# Designing a nanobody against a DUF3243 protein

The target is a DUF3243 domain-containing protein from Bacillales.

Target sequence: MHVLENFDQWKNFLGDRVDQAQSAGMSTEQIQKIAYRMGDYLAQHVDPKNKQERLLQEMWKVSSEQDQQALARIMVNLVNQS

Starting nanobody, numbered sequentially rather than by an antibody scheme: QVQLVESGGGLVQPGGSLRLSCAASGRSSSSNMMNWVRQPPGKGLEWVSGIDTIFGFGVYADSVEGRFTIIRDNDKKMVYLQMTSLKTEDTAVYYCAKDSLKQLQKKLEEGSEGQGTQVTVSS

A model of the two together, with the target as the first chain:
Amino acid sequence: MHVLENFDQWKNFLGDRVDQAQSAGMSTEQIQKIAYRMGDYLAQHVDPKNKQERLLQEMWKVSSEQDQQALARIMVNLVNQS
Amino acid sequence: QVQLVESGGGLVQPGGSLRLSCAASGRSSSSNMMNWVRQPPGKGLEWVSGIDTIFGFGVYADSVEGRFTIIRDNDKKMVYLQMTSLKTEDTAVYYCAKDSLKQLQKKLEEGSEGQGTQVTVSS
């Protein structure tokens, strides 16, 4: 995943994804669901490329499902800021 | 330039199943998502499901979640929508699209989008 090399690149990638999903007619709740699935996949299958991604992975791995959903919502909110 | 052709629609009873197909031709597009969008009779376009081109995760509208599954076959350049437990409210013309709802609506008004595939759920 080349977009994971730099945290700023990763945020820009996610931001573009969120914009495209909103334009396709997805609700905020649906966008948060895909963000949760992405986080779960990344935590299980992808080595973090920087300390920010490592922190997110470590937080994810110790979180309950409810807290993982909250982390995903926070990330969507973070990248959705202009 | 990607051409998207829908097929697999038909008449089914409530509770029935149907599998829609979307054939993509040409080179890869700039869009990161492939979407199924439907237009019920007398209504506007409604997003149904999407699949991410990089991670391949399917996402669904609440009204279809648990009943529909979006599937991508990269080798055949196909996207499918497996529909089960169909309801009368699922009756619509279904389109696959890579663009926004706004762009799809414009293409439909201009006659530059295909006819879609009709799904009719009737007892």

All structures and outcomes here are computed predictions, untested by experiment.

## The CDR2 and CDR3 loops

Design 1 makes the edits D52S, S100L and L101V in the binder, and shows a predicted loss in affinity against the start. In CDR2, D52 forms a salt bridge with target R17, which a neutral serine cannot keep. In CDR3, S100 rests on target S23, while L101 pairs its backbone with that of S23 and touches target A24. The variant has no reliable modelled pose, so the missing charge is only one plausible cause. The start remains the best design so far.

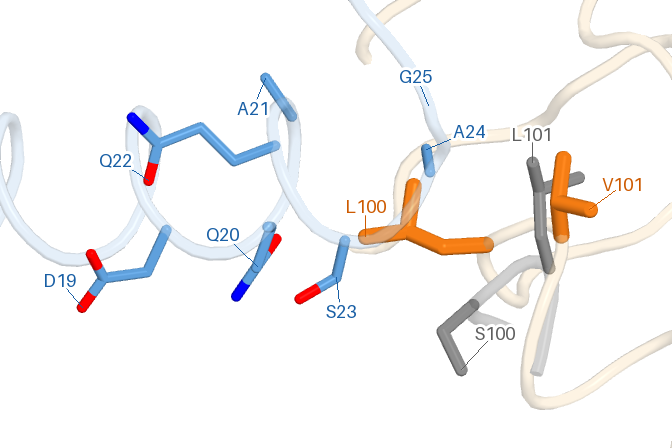
Edits S100L and L101V, laid onto the earlier design's pose near target S23 and A24, with old side chains gray, new ones orange and target residues blue. Only one of the repeated predictions is pictured each time, with dashes for its possible hydrogen bonds; some don't hold up in repeat predictions, and the text doesn't count them.

For design 2, with I54M, F55E and V59F, binding probably deteriorates. Binder I54 lies against target F13, V59 against target M26 and I34, and F55 among target M1, F13, M38, Y41 and L42. A glutamate in that nonpolar patch would shed water with no obvious charged partner to repay the cost. F55E is therefore a likely culprit, though the edits come together and the new pose is uncertain.

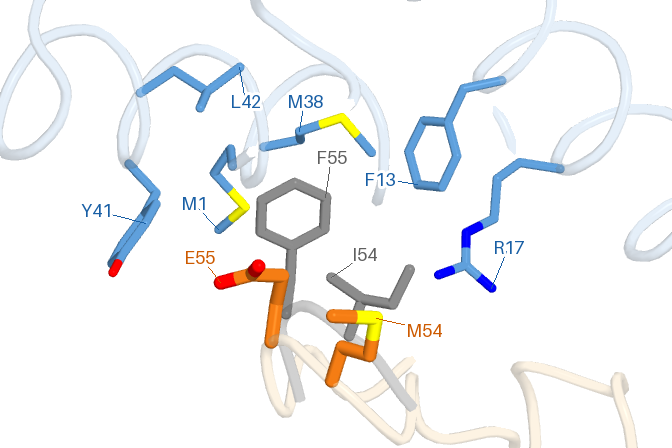
Edits F55E and I54M, laid onto the earlier design's pose beside target F13, M38, Y41 and L42.

In design 3, predicted affinity after N32F, F55Y, F57Y and L101F is reduced. Binder N32, in CDR1, touches target R17, and F57 lies along target R37, M38 and Y41. The edits enlarge positions 32 and 101 and add a hydroxyl to each CDR2 phenylalanine. Crowding or a buried, unpaired hydroxyl could be responsible, but the variant cannot be placed well enough to tell.

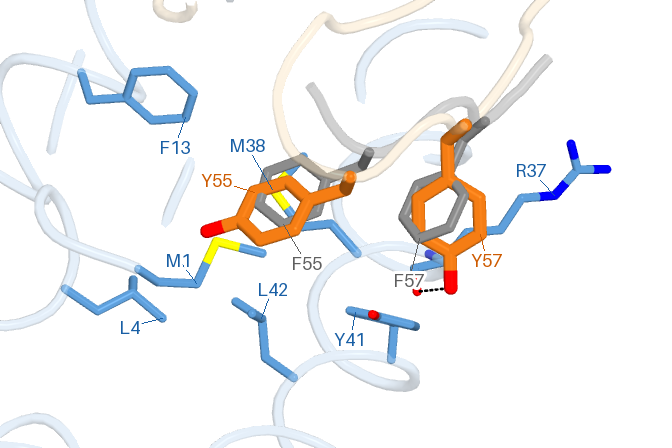
Edits F55Y and F57Y near target F13, R37, M38 and Y41.

## Around target R37

Design 4 is the single mutant G58D, and its predicted binding is enhanced. Binder G58 makes a backbone hydrogen bond to target R37. Aspartate keeps that bond and adds a salt bridge to the same arginine. Nearby, binder V59 gains contact with target Q30, and binder Y60 gains a backbone hydrogen bond to it. The charge pair seems to settle this whole stretch against the target. G58D is carried forward.

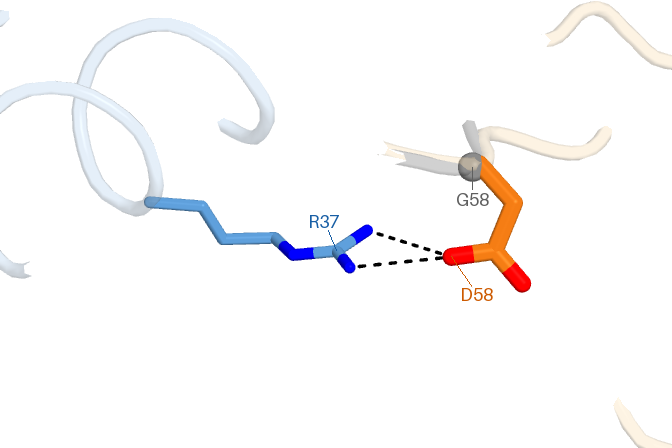
Edit G58D beside target R37.

Design 5 combines N32S, I54T, D58W and V59L, and its computed affinity declines steeply from the best design so far. Tryptophan cannot form the salt bridge to target R37, and threonine offers target F13 less nonpolar surface than isoleucine. The other edits alter side chains that meet target R17, M26 and Q30. With no dependable pose, the loss cannot be divided among them.

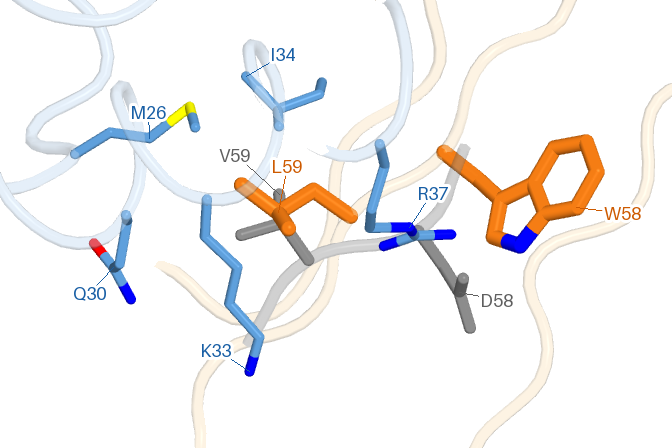
Edits V59L and D58W near target M26, Q30 and R37.

When F57M, D58E, V59M and S100D are introduced in design 6, modelled binding is greatly weakened. The ring of binder F57, now spanning target I34, R37, M38 and Y41, becomes a flexible chain, as does the compact V59. S100D puts a charge beside target S23. Where the new side chains go is unresolved, but keeping a negative charge at binder position 58 is evidently not enough to protect this combination.

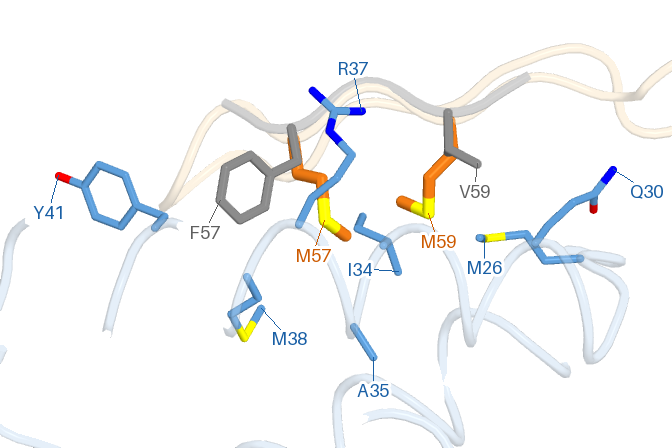
Edits F57M and V59M, laid onto the earlier design's pose near target M26, I34, R37 and M38.

Design 7, with N32T, F57H and L101Q, shows a large predicted loss in affinity. Histidine is smaller and more polar than the phenylalanine that covers target I34 and M38. Glutamine likewise replaces a nonpolar side chain beside target A24 and G25, and threonine adds a branch near target R17. Poorer hydrophobic contact is a reasonable guess, though no trustworthy pose supports it.

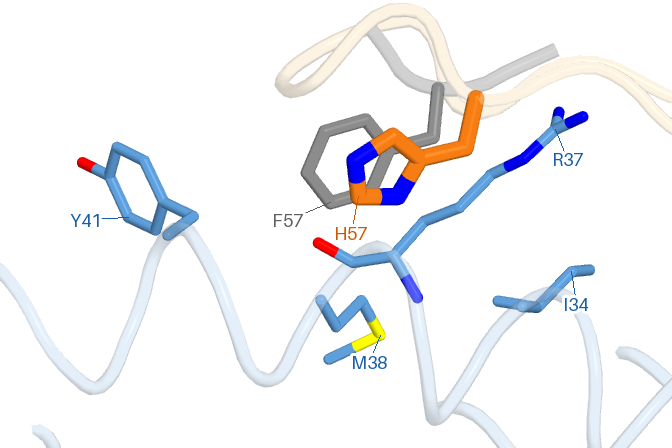
Edit F57H among target I34, R37, M38 and Y41.

For design 8, carrying I54E, D58P and K107R, binding probably deteriorates. I54E brings a charge to the side chain that meets target F13, and D58P removes the charge that pairs with target R37. Binder K107, in CDR3, has no lasting contact with the target. The first two edits are the likelier causes, although the variant's placement is unclear.

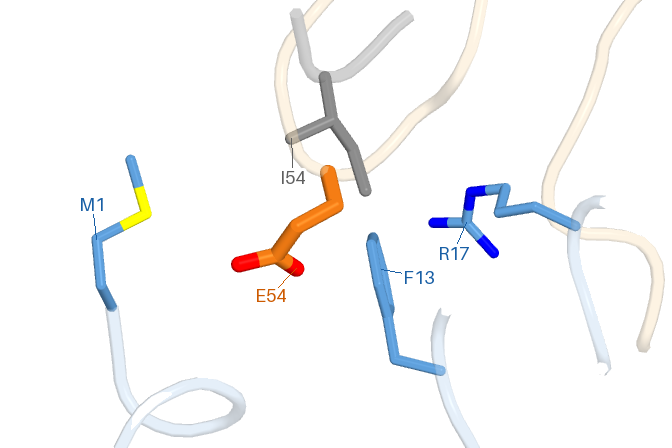
Edit I54E near target M1, F13 and R17.

In design 9, expected affinity after D58Y alone is reduced. Tyrosine can stack against arginine, but it lacks the charge with which binder D58 holds target R37. No reliable pose emerges, yet the single edit shows that aspartate is preferred here, presumably for its salt bridge and small size. Design 4 remains the best design so far.

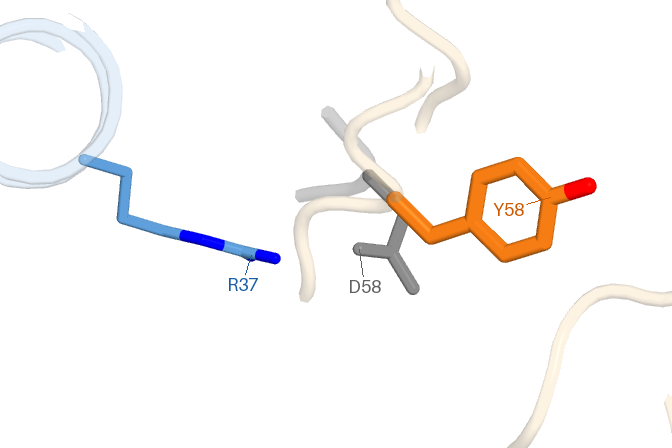
Edit D58Y beside target R37.

## Target R17 and the neighbouring nonpolar surface

Design 10 carries S31D, D52E and I54Y, and its predicted binding is enhanced. In the best design so far, binder D52 only grazes target R17, whereas the longer glutamate lies against it and forms a salt bridge. Y54 keeps the contact with target F13 and extends to target M1 and V3. D31 brushes R17, where serine had no steady contact.

Elsewhere, binder N32 shifts from target R17 to Q20, and binder M33 reaches target A21. Better reach at position 52 and a broader surface at 54 may both contribute. All three edits are carried forward.

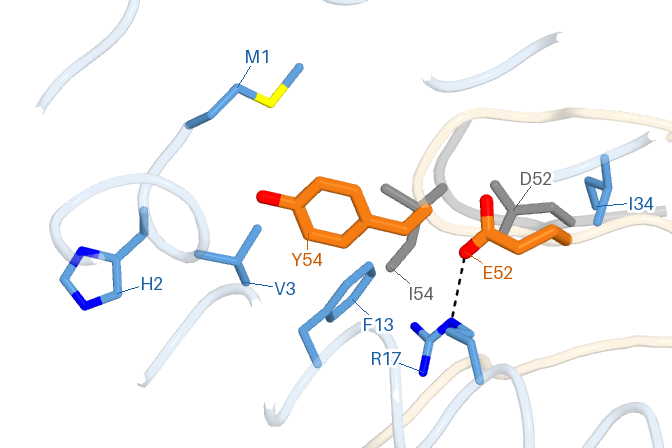
Edits I54Y and D52E near target M1, V3, F13 and R17.

Design 11 makes only F57Y, and its computed affinity declines from the best design so far. The tyrosine still meets target I34 and R37 but loses the phenylalanine's contacts with target M38 and Y41. The side chains differ by just a hydroxyl, which probably fits poorly on this surface and displaces the ring. The binder keeps F57.

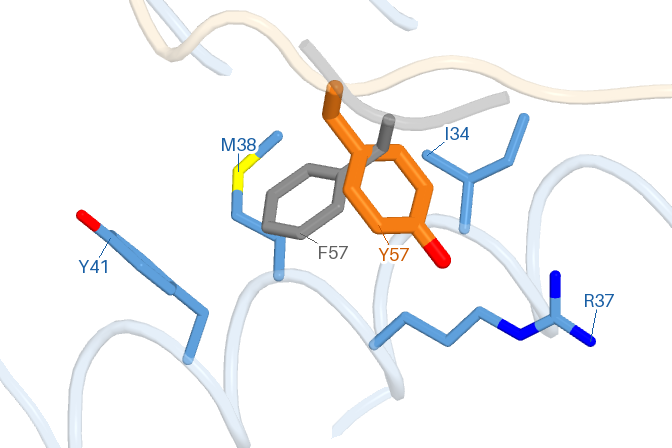
Edit F57Y among target I34, R37, M38 and Y41.

When M33I, S100G and E109R are introduced in design 12, modelled binding is improved. Binder M33 touches target A21 and M26 and makes a backbone hydrogen bond to target Q20. Isoleucine keeps these and also presses against target R17 and Q20, although binder N32 loosens from Q20. G100 only skims target S23 and A24, and binder position 109 makes no steady contact before or after. The contacts point to a snugger fit at position 33, but that edit is not tested alone. All three are kept.

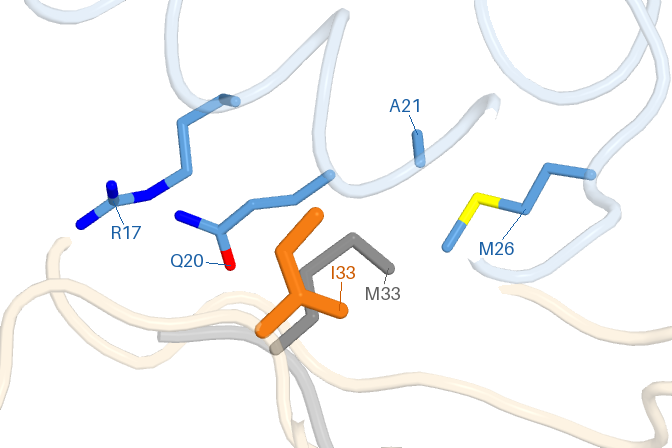
Edit M33I among target R17, Q20, A21 and M26.

Design 13, with Y54W alone, shows a large predicted loss in affinity. Binder Y54 at this stage touches target V3 and F13, while tryptophan touches M1 and F13. The more telling changes are next door: binder E52 loses its contact and salt bridge with target R17, and binder I33 also leaves R17. The larger ring appears to disturb the arrangement around that arginine, and a gained contact between binder F55 and target Y41 does not compensate.

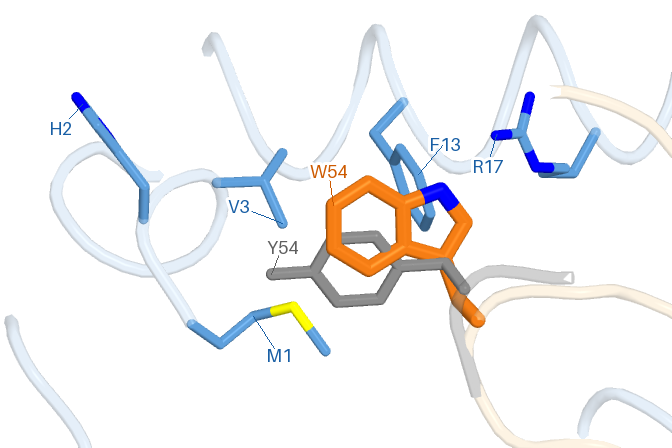
Edit Y54W near target M1, V3, F13 and R17.

For design 14, with D31K, E52D and G100S, binding probably deteriorates. Binder D31 by now makes a backbone hydrogen bond to target R17, whereas lysine lies against target Q20. S100 returns to target S23, and D52 still forms the salt bridge with R17, so a broken charge pair is not the explanation.

Binder N32 gains contacts with target R17 and Q20, but binder I33 loses its R17 contact and Q20 hydrogen bond, and binder Y54 leaves target V3. This rearrangement, or a positive charge near the arginine, may account for the result.

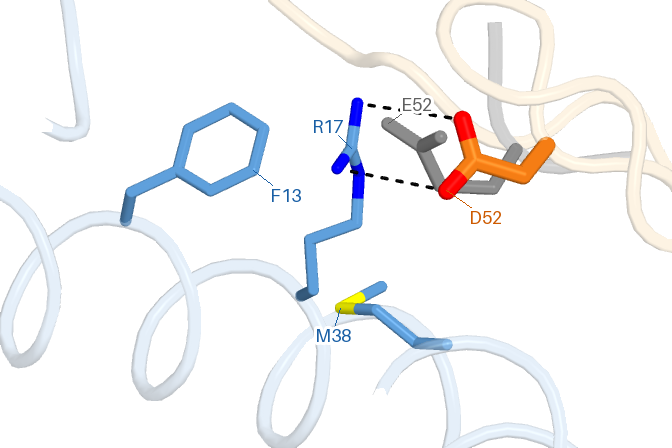
Edit E52D near target F13, R17 and M38.

In design 15, predicted affinity after F55Y, G100S and L101E is sharply reduced. Binder F55 sits among target M1, V3, W10, F13, M38 and L42, an unwelcoming place for a hydroxyl. Glutamate at 101 could in principle keep the backbone bond to target S23, but it puts a charge where leucine meets target A24. Either could be costly, and the variant has no settled pose to distinguish them. Design 12 remains the best design so far.

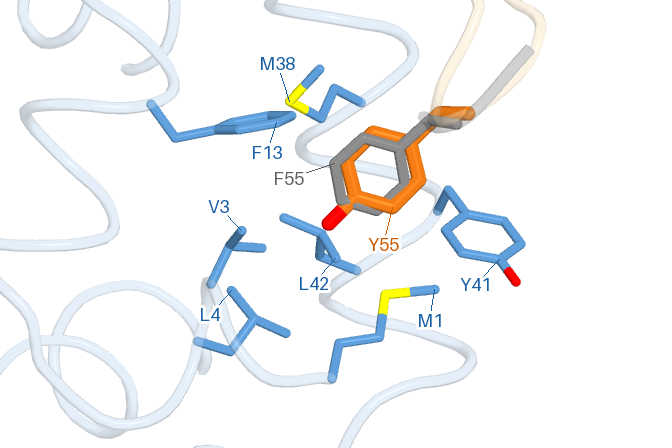
Edit F55Y among target M1, V3, F13, M38 and L42.

## CDR1 and the helix around target Q20

Design 16 carries S28G, N32Y, I33F and L108I, and its predicted binding is enhanced. Binder N32 scarcely reaches target R17 and Q20. Tyrosine lies along target D16, R17 and Q20, with a hydrogen bond to D16 and a backbone hydrogen bond to Q20. F33 gives up isoleucine's contacts with Q20, keeps target R17, A21 and M26, and reaches target I34.

Binder S30 also gains a backbone hydrogen bond to Q20, while binder Y54 loses target V3 and binder F55 trades target W10 for Y41. Positions 28 and 108 make no steady contact, so the two new rings are the likeliest source of the gain. All four edits are carried forward.

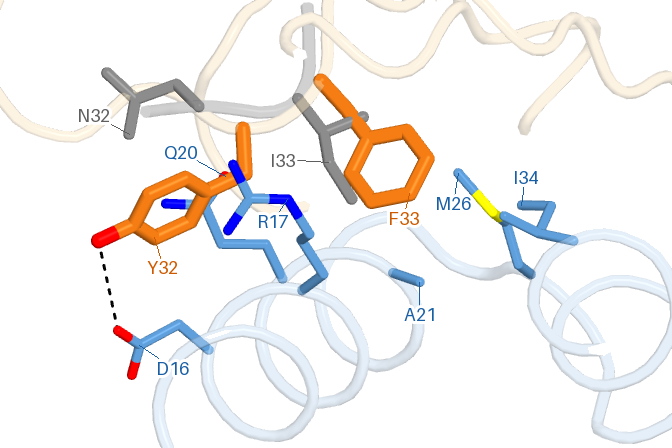
Edits I33F and N32Y near target D16, R17, Q20, M26 and I34.

Design 17 combines S29F, F33I and D58P, and its computed affinity declines from the best design so far. Binder F29, like the serine before it, has no steady partner. I33 regains target Q20 but no longer reaches target I34. P58 keeps the backbone hydrogen bond to target R37 without the salt bridge. Binder S30 and D31 make new backbone bonds to the target, but S30 loses its bond to Q20, and binder Y32 parts from target D16. The lost salt bridge and the reduced ring contacts are both plausible causes, and the edits are dropped.

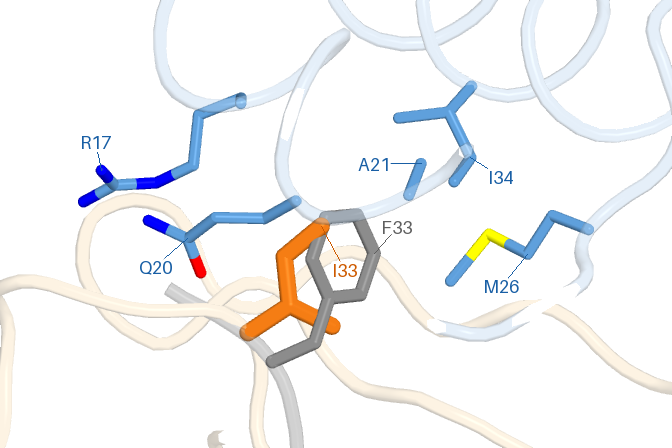
Edit F33I among target R17, Q20, A21, M26 and I34.

## The whole interface

Design 16 is the best overall, with predicted binding far better than the start, although its modelled interface is only moderately confident. It carries S28G, S31D, N32Y, M33F, D52E, I54Y, G58D, S100G, L108I and E109R.

Final sequence: QVQLVESGGGLVQPGGSLRLSCAASGRGSSDYFMNWVRQPPGKGLEWVSGIETYFGFDVYADSVEGRFTIIRDNDKKMVYLQMTSLKTEDTAVYYCAKDGLKQLQKKIREGSEGQGTQVTVSS

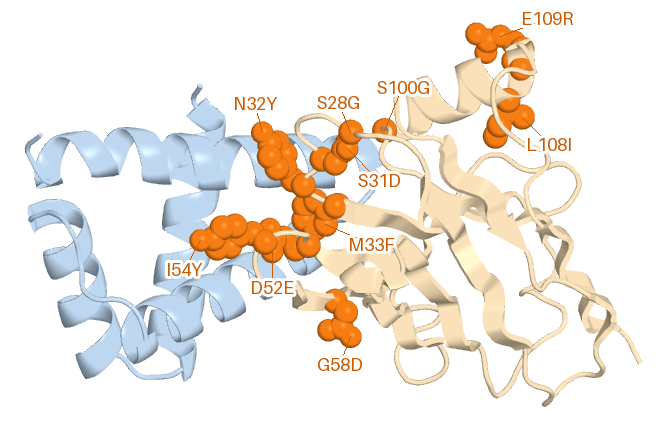
The final complex, with the target pale blue, the binder pale orange and side chains that differ from the start as orange spheres.

The predictions favor acidic partners for the target's arginines: binder D58 for R37, and binder E52 for R17. Single edits support aspartate at 58 over glycine and tyrosine. The case for glutamate at 52 rests on combined edits, and aspartate can also form that bridge.

They also favor aromatic rings across the target's helices. Binder F55 covers target F13, M38, Y41 and L42, binder F57 meets target R37 and M38, and binder Y54 rests on target F13. In CDR1, Y32 adds hydrogen bonds to target D16 and Q20, while F33 spans the surface from target R17 to I34. The exact ring matters, since tyrosine at 57 is predicted to weaken binding and tryptophan at 54 to weaken it greatly.

Around these, the favored design keeps nonpolar W47 and V59 against target M26 and Q30, E65 paired with target K33, and L101 against target A24 and G25 with its backbone bonded to S23. The predictions argue against removing either arginine's partner or enlarging the ring at 54. Less directly, because the evidence comes from combined edits, they also disfavor a charge at binder position 54 and more polar side chains at 55 and 101.